Researcher: The target is a bacterial TPM domain-containing protein: MKPKFLYNYFTDDELLRISNKIKNAERQTSGEIAVSIREYRKILEKKKSLRELAEKEFLRLEINKTKQGTGVLIFLLLSDRQFYILADDNINKITGEKVWTEIKDIMQEKFVCGEFCKGILYGIDEIGKILVQHFPLRPDDTNEISNRVVIQK

The starting design is a 76-residue minibinder: RRIRKYIHRTIKSEASLAEAEREAREAKERLRRLEERAREEGTDLTTEITVILEDDDGDDVNEYEFDDDGRLRRVR

Folding the sequences together gives this model.
């Protein structure tokens, strides 16, 4: 029997926790957080970098289409045991690289310990804090955010 | 804005397509139920399935996705 690869890492309840965590993290910001979980590279993607895959996913999920350009993607590729955090330019201008490295390092520590859901939840929390600090909801903002967890199996 | 799940299988022969399709349909149904639970909780969770079949030596690799009618169709 070939195990369901996604379910070696996450239960259904954990996937729902991730979706709910995104919803809660976005409540006080105009920013958008998405999580995309992919089991395997597609055939035509075998030689592409993780960054290239994350960039394509960012556009495919329309994360670049917020009013202020304040979307963030956590892209997880299970077959390679890799993840990438991709943020819109407006966020990168403010944060610099160091904060992303610190978030990635802690997420990686949790992943090495087999704590995949906790790692993703941690990442969402930290990204959410950054978005609330720098891009809080304005008085005239409308909620255009779709709370999304994307799993590609 | 979709949650997608790819089912990756390495298959030595074309006879395994029927098995891959059965596994993909089971995964699709489980993921559909998960999507419904997310909707009931007021969140959005989207899933997607890709099936990858590969011959014995990896020279002939085929990808399949469900179409709008629910049929598994080759995309590569």
């Amino acid at each position: 029997m070939k195990p369901k690869f996604l379910y070696n890492y996450f239960t259904d309840d954990e996937l729902l926790r991730i979706s709910n965590k995104i919803k809660n993290a976005e409540r006080q910001t105009s920013g958008e957080i998405a999580v995309s979980i992919r089991e395997y590279r597609k055939i035509l993607e075998k030689k592409k970098s993780l960054r290239e895959l994350a960039e394509k996913e960012f556009l495919r999920l329309e994360i670049n289409k917020t009013k202020q350009g304040t979307g963030v993607l956590i892209f997880l590729l299970l077959s390679d045991r890799q993840f990438y955090i991709l943020a819109d330019d407006n966020i990168n201008k403010i944060t610099g690289e160091k904060v992303w490295t610190e978030i990635k390092d802690i997420m990686q520590e949790k992943f090495v310990c087999g704590e995949f859901c906790k790692g993703i939840l941690y990442g969402i929390d930290e990204i959410g804090k950054i978005l609330v600090q720098h891009f809080p909801l304005r008085p005239d903002d409308t909620n255009e955010i779709s709370n999304r967890v994307v799993i590609q199996k | 804005r979709r949650i997608r799940k790819y089912i990756h299988r390495t298959i030595k022969s074309e006879a395994s397509l029927a098995e891959a399709e059965r596994e993909a349909r089971e995964a699709k149904e489980r993921l559909r139920r998960l999507e419904e639970r997310a909707r009931e909780e007021g969140t959005d969770l989207t899933t997607e399935i890709t099936v990858i079949l590969e011959d014995d030596d990896g020279d002939d690799v085929n990808e399949y996705e469900f179409d709008d009618d629910g049929r598994l169709r080759r995309v590569r």

How does it sit?

Modeller: Its helix lies against the target's, with binder R30 and R37 forming salt bridges to target D12 and D13, and binder L34 resting on target L15 and L16. Farther along, binder E48 and E65 pair with target R60 and K42. Structures and effects here are computed rather than measured, each effect resting on a prediction model's interface score.

Researcher: What do the binder mutations R1K and D44P do?

Modeller: R1 grazes target E144 and S146, and D44 grazes target S19 and N147. The mutant scores far below the start, with no reliable pose. Proline may distort the strand at 44, though its effect isn't isolated.

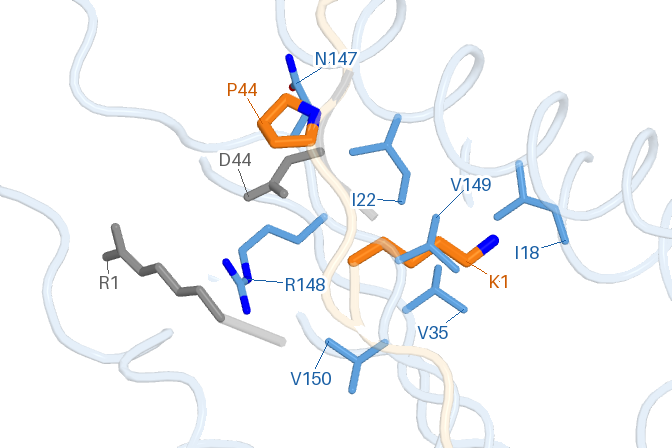
R1K and D44P overlaid on the earlier pose near target I22 and N147, with old side chains gray, new ones orange and target residues blue. Here and below, any dashes link polar atoms that lie close in one sampled model; the text follows the consensus of the predictions, so the two can differ.

Researcher: And L34V with I52V?

Modeller: L34 sits against target D12, L15 and L16, while I52 skims target R41 and K42. The pair is predicted to diminish binding, and the binder's placement becomes uncertain. Valine at 34 may be too short to reach those leucines.

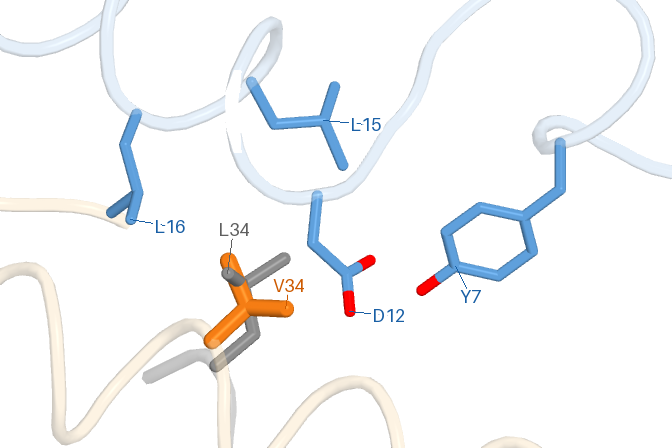
L34V beside target D12, L15 and L16.

Researcher: What about R2G, I7A and R37M?

Modeller: R2 brushes target L61, I7 has no consistent partner, and R37 pairs with target D13 while leaning on L16. This mutant scores far below the start and lacks a dependable pose. Losing the charge at 37 is one plausible cause.

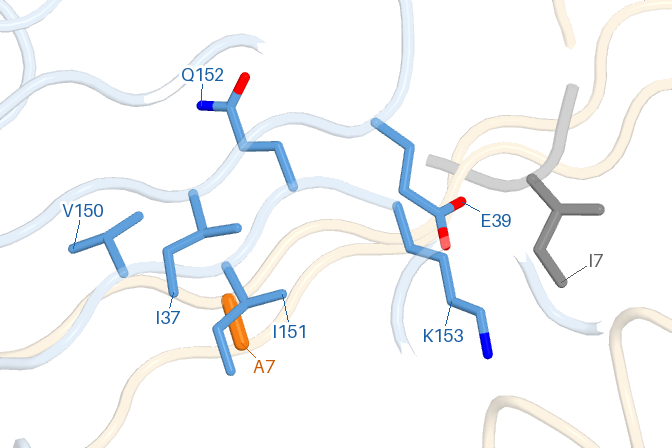
I7A overlaid on the earlier pose, near target I37 and E39.

Researcher: How do K5I and D44V fare?

Modeller: K5 makes no lasting contact, and D44 only grazes target S19 and N147. Together the mutations are predicted to boost binding greatly, so this becomes the parent, the design that later mutants build on. I5 nestles against target I18, S19 and V35, and V44's backbone hydrogen-bonds to S19. Binder R4 and Y6 gain backbone bonds to target V35. Removing two charges probably lets the strand settle against this largely nonpolar patch.

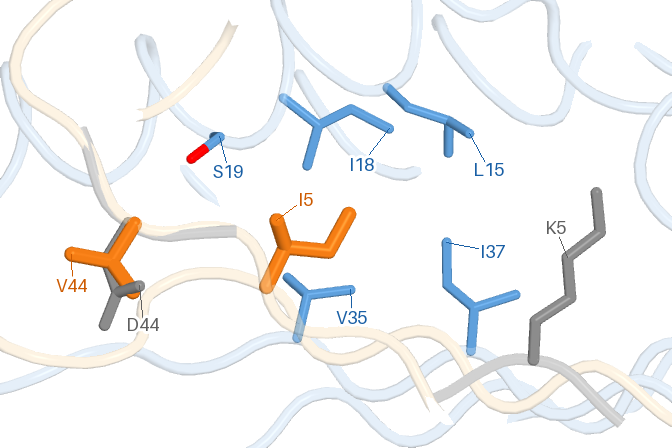
K5I and D44V near target I18, S19 and V35, with the old binder overlaid on the new pose.

Researcher: From that parent, what of L45Y, E48D and E65D?

Modeller: L45 touches target L15, while E48 and E65 pair with target R60 and K42. The set is predicted to destabilize the complex severely, leaving no trustworthy pose. Tyrosine may crowd the target helix, or the shorter aspartates may miss their partners.

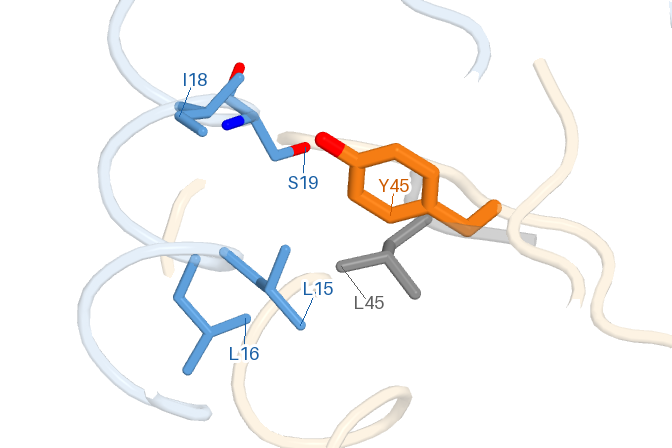
L45Y overlaid on the parent's pose, near target L15 and L16.

Researcher: And R9V, E41R and E63A?

Modeller: R9 lies on target L6 and Y7 and pairs with E39. E41 hydrogen-bonds to target N20, and E63 to the backbone of target I43. The mutant scores below the parent. R41 makes a backbone bond with target K23, but V9 and A63 hold nothing steadily, and binder E65 loses its salt bridge. Those losses probably outweigh the gains.

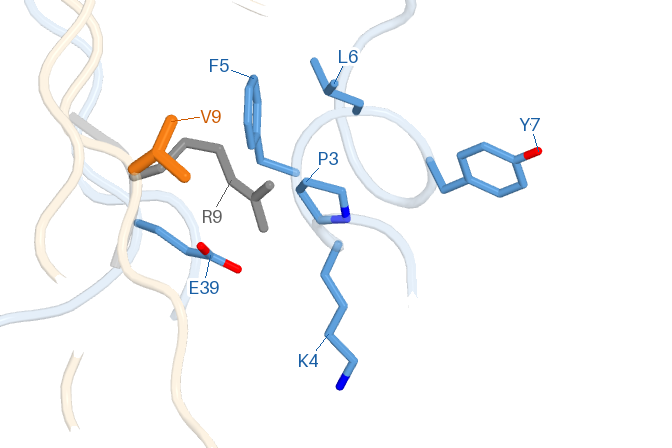
R9V beside target L6, Y7 and E39.

Researcher: What happens with R2Q, R30K and G42A?

Modeller: R2 now pairs with target E26 and E32, R30 meets target Y7 and D12, and G42's backbone bonds to target K23. Binding is predicted to diminish sharply, and no pose is convincing. Glutamine gives up a charge, lysine shortens the reach and alanine restricts the loop, so any could contribute.

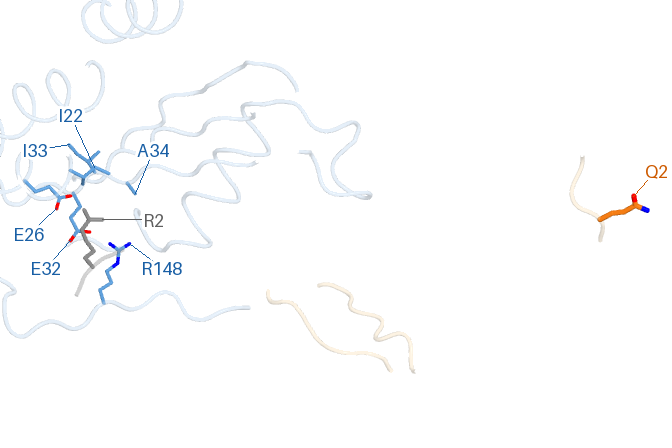
R2Q overlaid on the parent's pose, near target E26 and E32.

Researcher: L31W together with R37I?

Modeller: L31 just reaches target Y7, and R37 engages target D13 and L16. This one scores below the parent. W31 spreads over target L6, Y7 and L15, while I37 keeps L16 but forfeits the salt bridge. Binder G42 also loses target K23. The added packing apparently fails to repay those polar bonds.

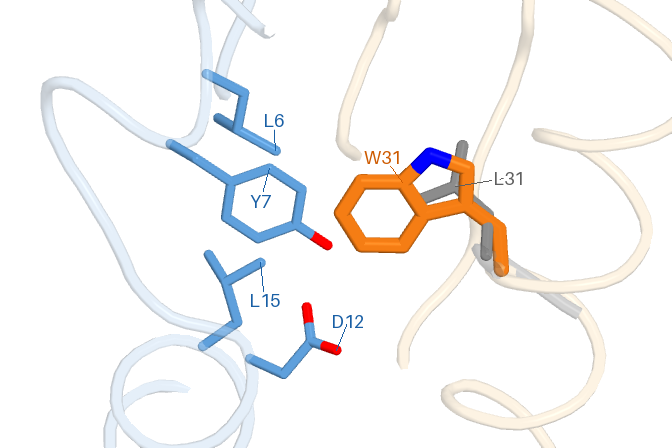
L31W beside target L6, Y7 and L15.

Researcher: How about E41S and E65Y?

Modeller: E41 bonds to target N20, and E65 pairs with target K42. The mutant scores about level with the parent, which is kept. The pose shifts, S41 only skims target N20 and K23, and Y65 finds no regular partner. Neither glutamate's contact seems essential.

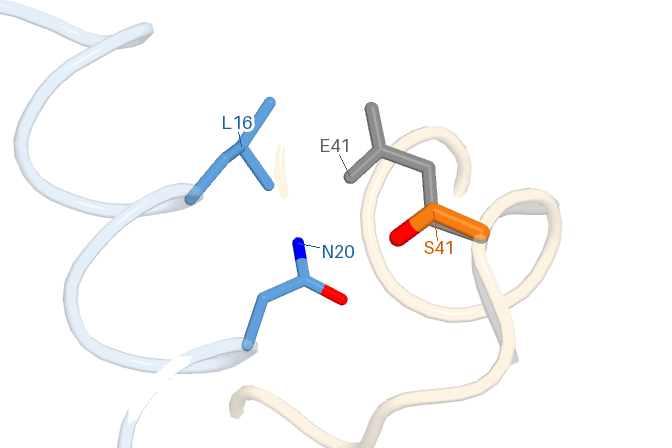
E41S beside target L16 and N20.

Researcher: And L45K, E63K and R76Y?

Modeller: L45 rests on target L15, E63 on target K42 and I43, and R76 on target L44. These mutations are predicted to destabilize the complex greatly, with no clear placement. Plausibly, one lysine brings charge to a nonpolar patch and the other repels target K42.

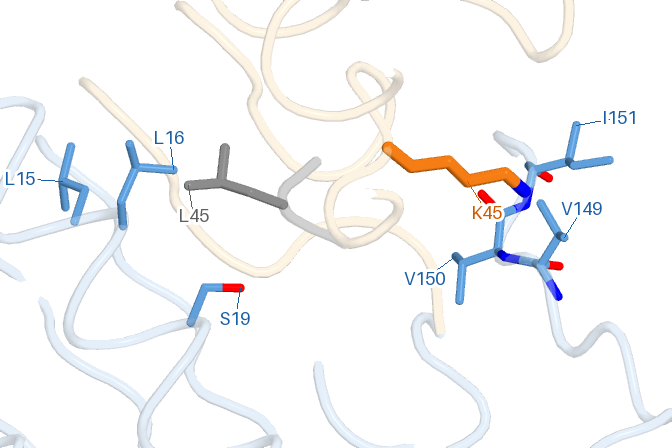
L45K overlaid on the parent's pose, near target L15, L16 and S19.

Researcher: What do I5A and L45I do?

Modeller: I5 contacts target I18, S19 and V35, and L45 contacts target L15. The mutant scores above the parent and replaces it. In a shifted pose, A5 keeps only target S19, and I45 meets target L16 and S19. Position 5 evidently needs little bulk, and the pair may simply fit the target helix more comfortably.

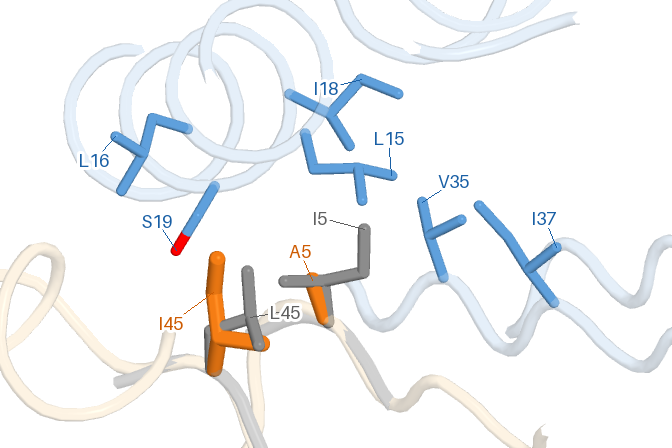
I5A and L45I beside target L15, L16 and S19.

Researcher: What about T10I, E41L and V44T?

Modeller: T10 touches target Y40 and makes a backbone bond with E39. E41 bonds to target N20, and V44's backbone to target S19. The trio is predicted to stabilize the complex and is carried forward. I10 adds packing against target R38, L41 reaches target L16 and makes a backbone bond with K23, and T44 retains the S19 bond. Extra nonpolar contact probably helps, though no single mutation can be credited.

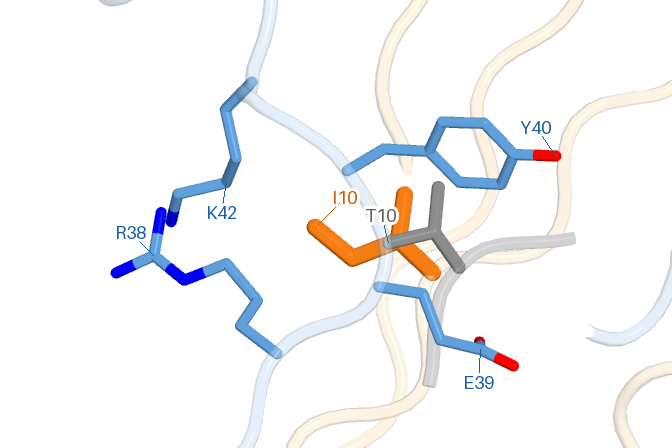
T10I beside target R38, E39 and Y40.

Researcher: And R1Q with R9F?

Modeller: R1 has no steady partner, while R9 touches target L6 and pairs with E39. The result scores far below the new parent. Q1 stays free, and F9 lies on target L6 and Y7 with a backbone bond to I151. The binder shifts, separating its R2 from target E32 and its R4 from target I22 and K23. The salt bridge at 9 may help hold the strand in place.

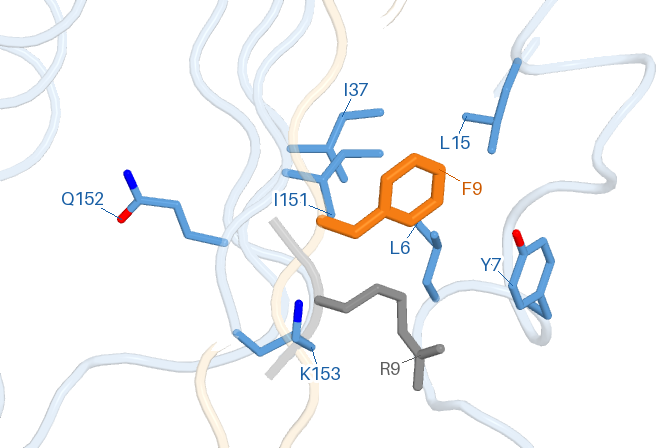
R9F beside target L6, Y7 and I151.

Researcher: How do R1L, I10Y and T43H compare?

Modeller: R1 is unengaged, and I10 lies on target R38 and Y40. T43 bonds to both the side chain and backbone of target S19 and touches N20 and K23. The combination is predicted to diminish binding greatly. L1 grazes target E32 and Y10 extends to target K42, but H43 lacks the bond to the S19 backbone. As the pose shifts, binder Y6 loses target R60 and binder I7 loses target I37. The larger rings may displace the strand.

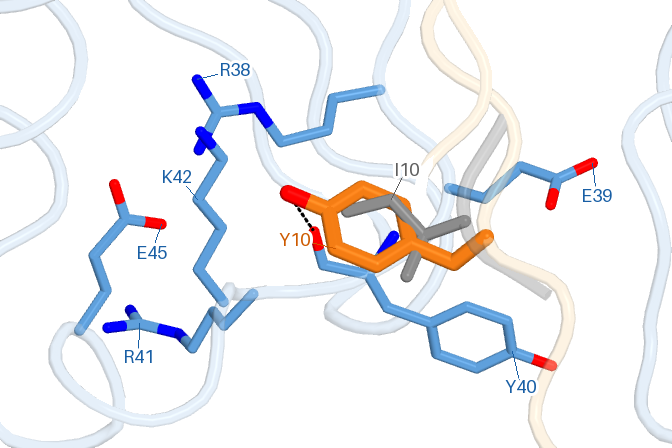
I10Y beside target R38, Y40 and K42.

Researcher: What of R4L, T43D and E65Y?

Modeller: R4 lies along target I22 and K23 and pairs backbones with V35. T43 grips target S19, and E65 pairs with target K42. This mutant scores far below the parent. The binder moves, L4 and D43 disengage, and Y65 merely brushes target V149. Since E65Y is tolerated alongside E41S, positions 4 and 43 are the likelier causes.

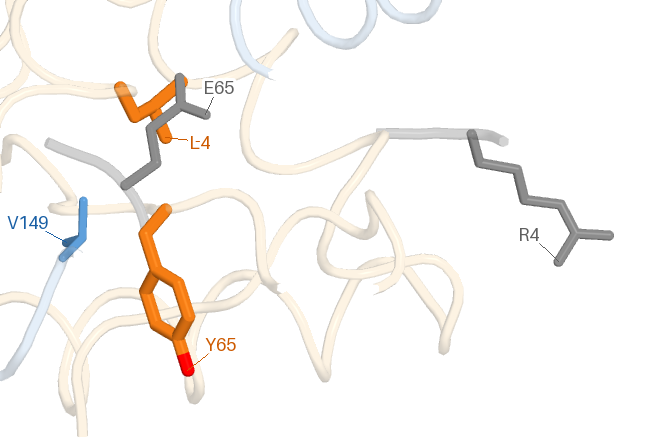
R4L and E65Y with target V149, the old binder overlaid on the new pose.

Researcher: And R4W with T43N?

Modeller: Again R4 covers target I22 and K23, and T43 holds target S19, N20 and K23. The complex is predicted to be strongly destabilized. In a shifted pose, W4 keeps only the backbone bond to target V35, and N43 keeps only target S19. Binder G42 and T44 lose their backbone bonds too, suggesting that arginine and threonine help seat this region on the target helix.

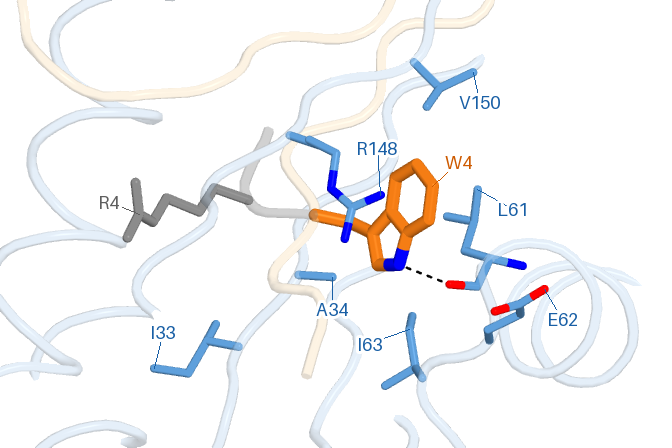
R4W near target I33, A34 and L61.

Researcher: Which design ranks highest overall?

Modeller: The one carrying K5A, T10I, E41L, D44T and L45I, which scores far above the start and has a confidently predicted interface: RRIRAYIHRIIKSEASLAEAEREAREAKERLRRLEERARELGTTITTEITVILEDDDGDDVNEYEFDDDGRLRRVR

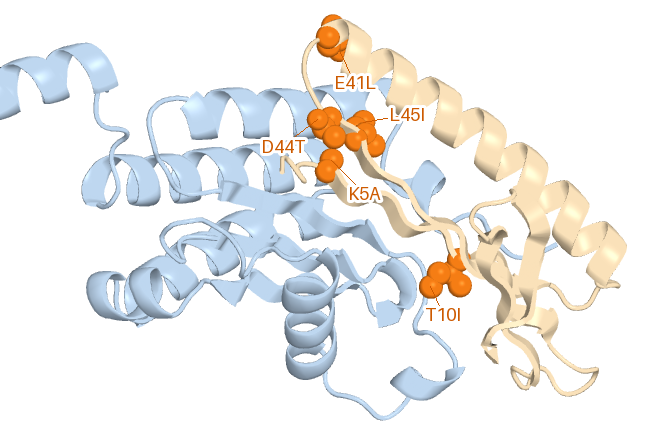
The whole final complex, with the target pale blue, the binder pale orange and side chains that differ from the start as orange spheres.

Researcher: So what does this target want from a binder?

Modeller: The predictions favor a strand whose backbone, at binder 4, 6 and 8, pairs with target V35 and I37, with an uncharged residue at 5 and isoleucine at 10. Against target L15 and L16, they favor medium-sized aliphatic side chains at binder 34, 41 and 45. Near target S19, they favor threonine at 43 and valine or threonine at 44.

Around that core, they favor binder arginines at 2, 9, 30 and 37 facing target E32, E39, D12 and D13, and another at 4 lying along target I22 and K23. Binder E48 and E63 suit the basic surface around target R60 and K42, while E65 looks more dispensable. They disfavor proline at 44, charge or a large ring at 45, a shorter side chain at 34, and replacing R4 or T43. Because the mutations come in groups, each preference for a single position remains an inference.